# Mutating a nanobody against a Shewanella toxin

The target is a toxin from Shewanella, or possibly one domain of it.

Target sequence: MPHYDLNTVKALAISTLNIVMSRSSRRDRTNLGYEMIDVQACILGLSEDQFHKTYDYEPHPADSYKISYLLNGQEHPDDLYIKFYIGSNQQLILQVLSFHSDR

Starting nanobody, numbered sequentially along the chain: QVQLQESGGGLVQAGGSLRLTCALSERSLRGYFVGWFRQPPGKEREFVASLFWGADYTHYTDSVKGRFTISRDNAENTLYLQMNSLKTEDTAVYYCAAVTGSLDYSAESYDYWGQGTQVTVSS

All structures and binding outcomes here are computational predictions, and none has been measured.

## A55V

With A55V, in the binder's CDR2, predicted affinity increases. The starting design has no reliable placement on the target, whereas the variant rests V55 against A41, L44 and G45 of a target helix. Valine's branched hydrocarbon side chain probably covers this nonpolar patch better than alanine's methyl group can. This variant becomes the current lead.

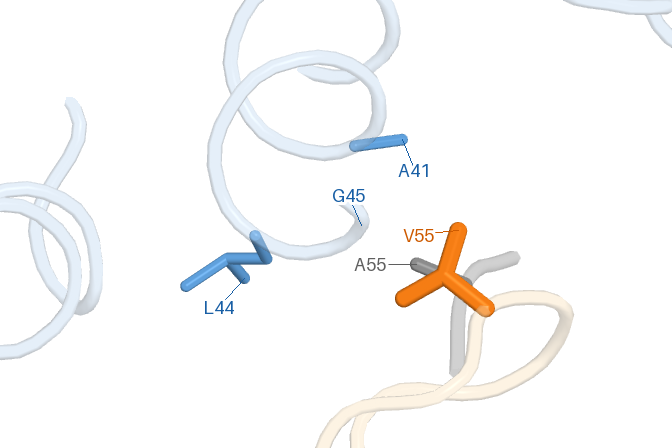
A55V beside target A41, L44 and G45, with the old side chain in gray, the new one in orange and target residues in blue. Here and below, any dashes link polar atoms that lie close in one sampled model; the text goes by what most predictions agree on, which may be fewer bonds.

## Y57W

Adding Y57W, also in CDR2, makes binding more likely, by the model. Both tyrosine and tryptophan lie against target K10, I14 and L44, so the gain may come from the larger indole ring covering the same hydrocarbon surface more fully. The current lead now carries V55 and W57.

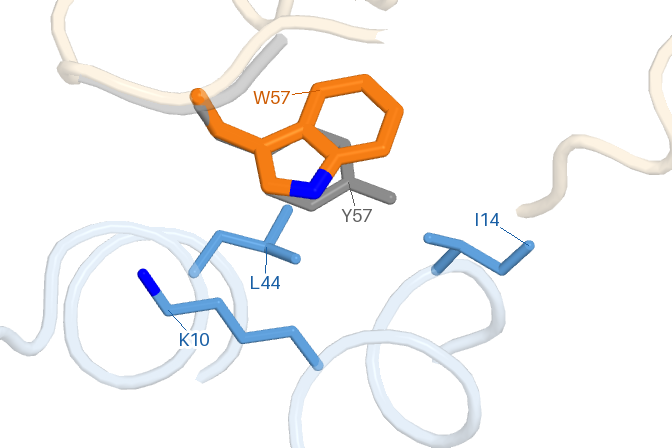
Y57W with target K10, I14 and L44.

## S102N

The CDR3 mutation S102N leaves predicted affinity about the same. Like serine, asparagine touches target S15 and hydrogen-bonds to it. It also forms a hydrogen bond to the backbone of target T16, but this brings no evident benefit, and the lead keeps S102.

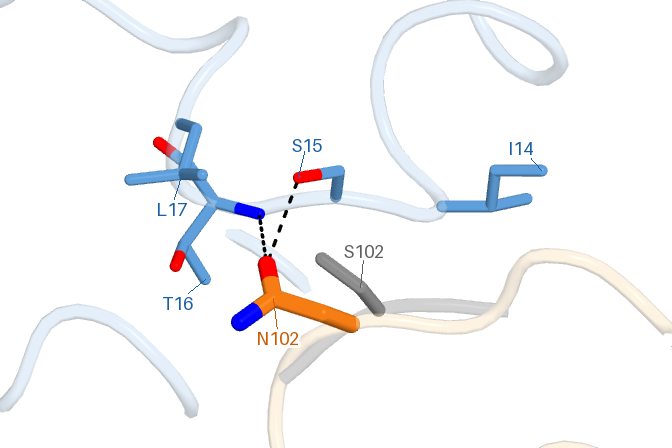
S102N with target I14, S15, T16 and L17.

## S102G

Predicted affinity decreases with S102G. Serine's hydrogen bond and packing with target S15 give way to a glancing contact with I14 and S15. The loss of the side chain likely explains the drop, perhaps along with glycine's greater flexibility. S102 stays.

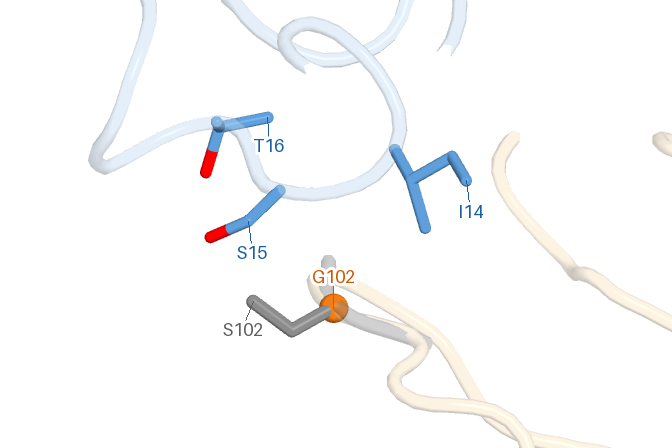
S102G with target I14, S15 and T16.

## F33L

F33L, in CDR1, sharply lowers predicted affinity. In the current lead, F33 sits against target I14, Q40 and L44, but with leucine the binder cannot be placed with confidence. Hydrophobicity alone seems insufficient here, and the breadth of the flat ring may matter. The mutation is dropped.

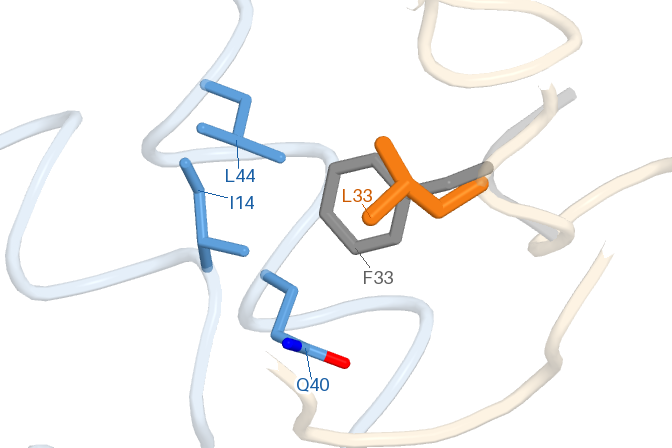
F33L with target I14, Q40 and L44.

## G31N

The CDR1 variant G31N is far less likely to bind, by the model, and is set aside. G31 only grazes target I37, and the variant has no dependable bound structure. So faint a contact does not explain the loss, though the loop may rely on a shape that glycine allows.

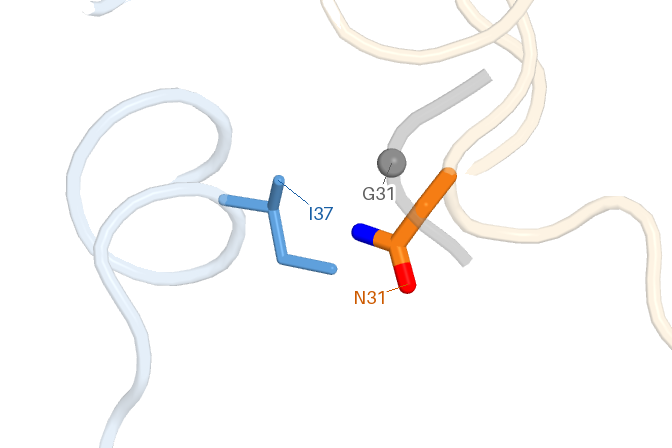
G31N with target I37.

## W57L

Predicted affinity falls steeply with W57L. Tryptophan covers target K10, I14 and L44, while the leucine variant finds no convincing position. Tryptophan, tyrosine and leucine fare in that order, which suggests that this site favors a broad aromatic surface. W57 is retained.

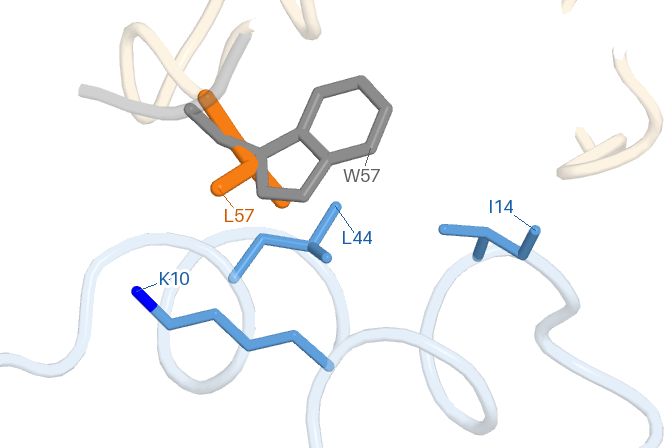
W57L laid onto the earlier design's pose, with target K10, I14 and L44.

## F33D

F33D causes a large decrease in predicted affinity. The ring that meets target I14, Q40 and L44 is gone, and the bound arrangement becomes uncertain. Aspartate is short and charged, and burying it beside nonpolar side chains would probably be costly. The lead keeps F33.

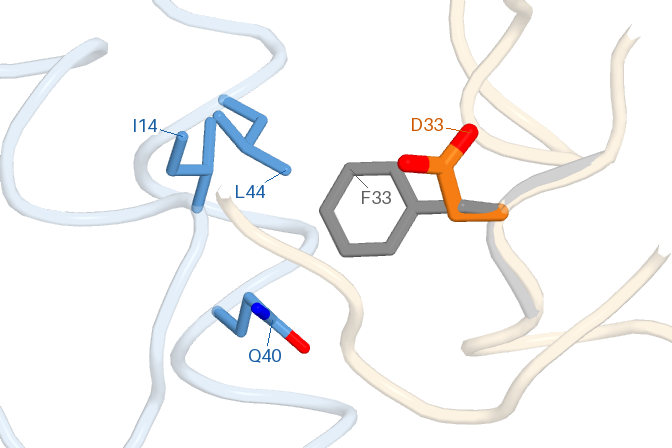
F33D laid onto the earlier design's pose, with target I14, Q40 and L44.

## G101L

In CDR3, G101L makes binding much less likely, by the model. The backbone of G101 hydrogen-bonds to the backbone of target T16, whereas the variant yields no trustworthy complex. Leucine can in principle make the same bond, so the trouble may lie in fitting its side chain into the loop as it stands. The current lead is unchanged.

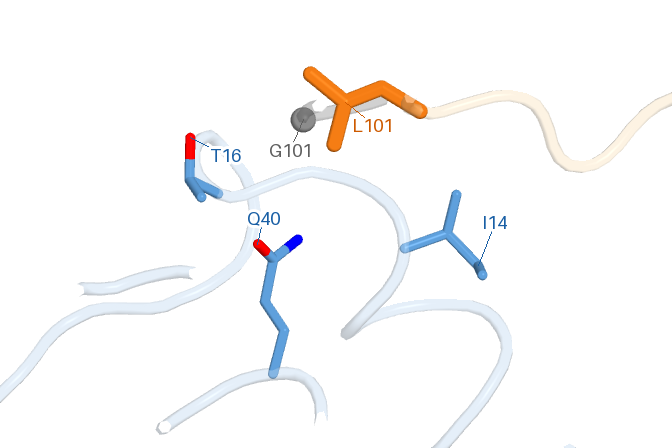
G101L with target I14, T16 and Q40.

## L103I

Predicted affinity holds roughly steady with L103I, in CDR3. Both residues form a main-chain hydrogen bond with the backbone of target I14, and isoleucine also presses against that residue. The added packing makes no clear difference, so the mutation is not carried forward.

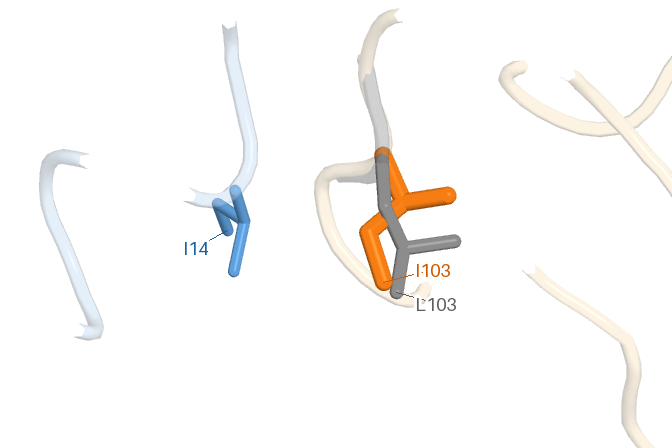
L103I with target I14.

## F33I

With F33I, predicted affinity decreases greatly. The model can no longer settle on a binding position once phenylalanine is taken from its place against target I14, Q40 and L44. Isoleucine fares like leucine, strengthening the inference that the ring's size and shape matter. F33 remains.

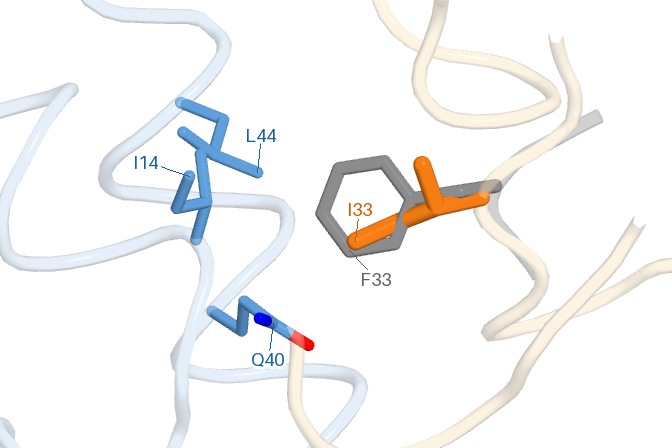
F33I with target I14, Q40 and L44.

## L103V

The L103V variant is about as likely to bind as the current lead, by the model, and does not replace it. Valine preserves the backbone hydrogen bond with target I14 and adds packing there, as isoleucine does. Extra side-chain contact at this position seems to count for little.

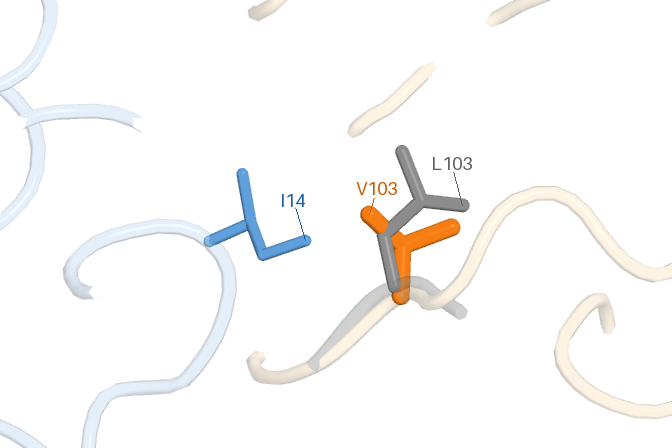
L103V with target I14.

## S28K

S28K, in CDR1, has little effect on predicted affinity. Serine hydrogen-bonds to target N72, which lysine merely brushes. That bond therefore appears dispensable, perhaps because water can satisfy the same polar groups. With nothing gained, S28 stays.

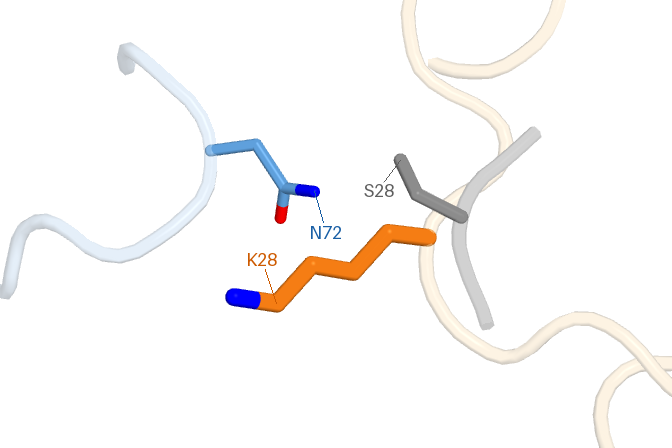
S28K with target N72.

## G101Y

G101Y brings a steep drop in predicted affinity and is discarded. Glycine pairs with the backbone of target T16, but the tyrosine variant is too uncertainly placed for its contacts to be read. As with leucine, this side chain may be hard to accommodate in the present loop.

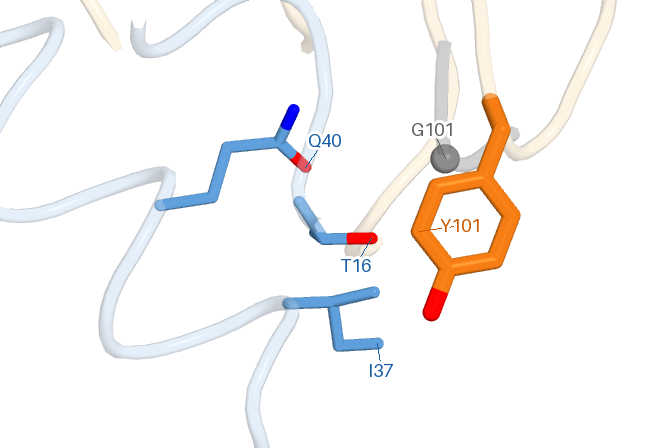
G101Y laid onto the earlier design's pose, with target T16, I37 and Q40.

## L103G

Predicted affinity increases greatly with L103G. The backbone hydrogen bond with target I14 persists, while the binder's neighboring S102 loses its hydrogen bond to target S15. These contacts do not account for the gain. Since leucine, isoleucine and valine behave alike, one possibility is that glycine relieves crowding or backbone strain common to all three. G103 joins V55 and W57 in the current lead.

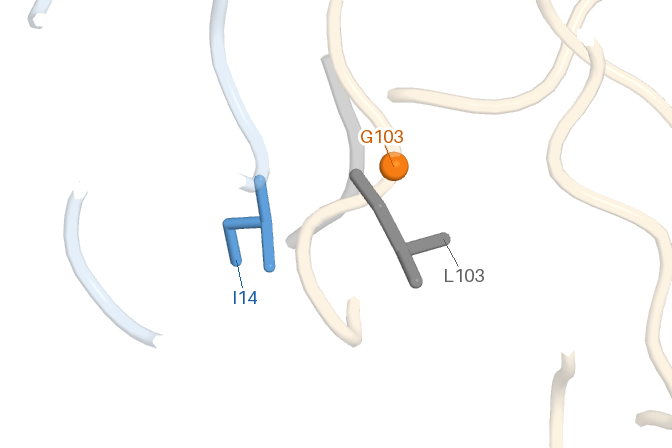
L103G with target I14.

## G31Y

G31Y makes the new lead less likely to bind, by the model. Where glycine scarcely reaches target I37, tyrosine lies against I37, D38 and N72 and hydrogen-bonds to D38. However, the binder's R30 loses its salt bridges to target E35 and D38 and its packing against I37, gaining instead a hydrogen bond to the backbone of target L70. Tyrosine's new contacts probably fail to repay what its neighbor gives up, which shows why a mutation must be judged across the whole interface. G31 is kept.

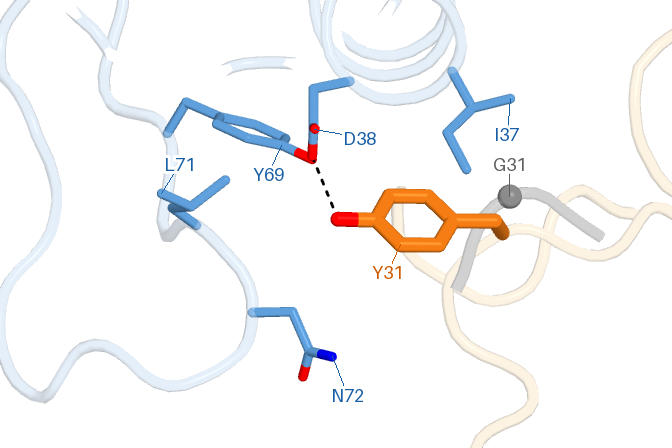
G31Y with target I37, D38, Y69, L71 and N72.

## G101R

With G101R, predicted affinity increases. Arginine keeps the hydrogen bonds that the backbone of G101 makes in the current lead, to target Q40 and to the backbone of T16. It adds packing against target I37, while the binder's V55 loses contact with target G45.

Arginine's long, flexible chain may reach I37 in a way that leucine and tyrosine cannot. Those variants carry L103, however, and this one carries G103, so the difference could also reflect a more accommodating loop. R101 is carried forward.

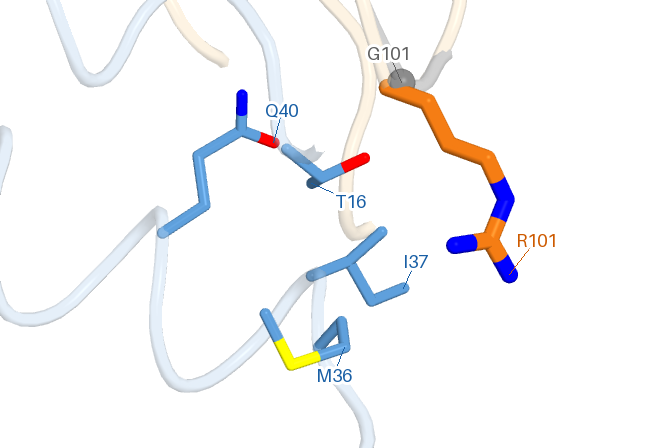
G101R with target T16, M36, I37 and Q40.

## The final design

The best design overall combines A55V, Y57W, G101R and L103G. Its predicted affinity is far higher than that of the starting nanobody, and its interface is modelled with confidence.

Final sequence: QVQLQESGGGLVQAGGSLRLTCALSERSLRGYFVGWFRQPPGKEREFVASLFWGVDWTHYTDSVKGRFTISRDNAENTLYLQMNSLKTEDTAVYYCAAVTRSGDYSAESYDYWGQGTQVTVSS

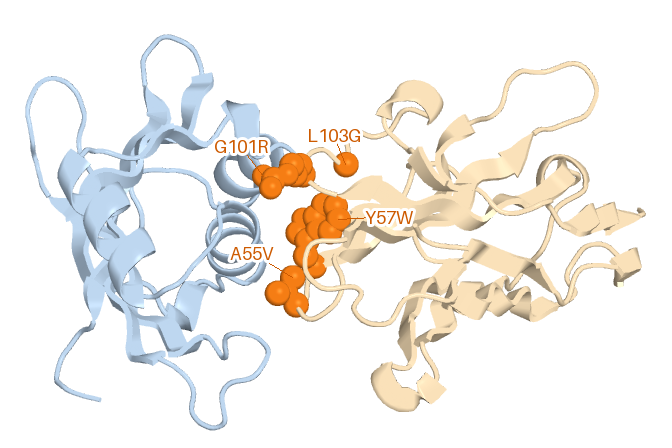
The whole final complex, with the target in pale blue, the binder in pale orange and the side chains that differ from the start as orange spheres.

## What this target wants from a binder

The predictions favor aromatic and nonpolar side chains over the target's helical surface at I14, Q40, A41 and L44. Among the residues tried, the binder does best with phenylalanine at 33, valine at 55 and tryptophan at 57. Binder F52 and Y105 also cover this surface, although no variant tests them.

In CDR3, the predictions favor backbone pairing of binder positions 101 and 103 with target T16 and I14, respectively. Glycine is preferred at 103, and in its presence arginine at 101 adds contact with target I37. Position 102 suits a small polar side chain, serine or asparagine, resting against target S15. In CDR1, glycine at 31 appears to leave binder R30 free to lie against target I37 and form a salt bridge with D38.

The changes to avoid, by the model, are aliphatic or acidic replacements for F33, leucine at 57, asparagine or tyrosine at 31, glycine at 102, and leucine or tyrosine at 101, at least alongside L103.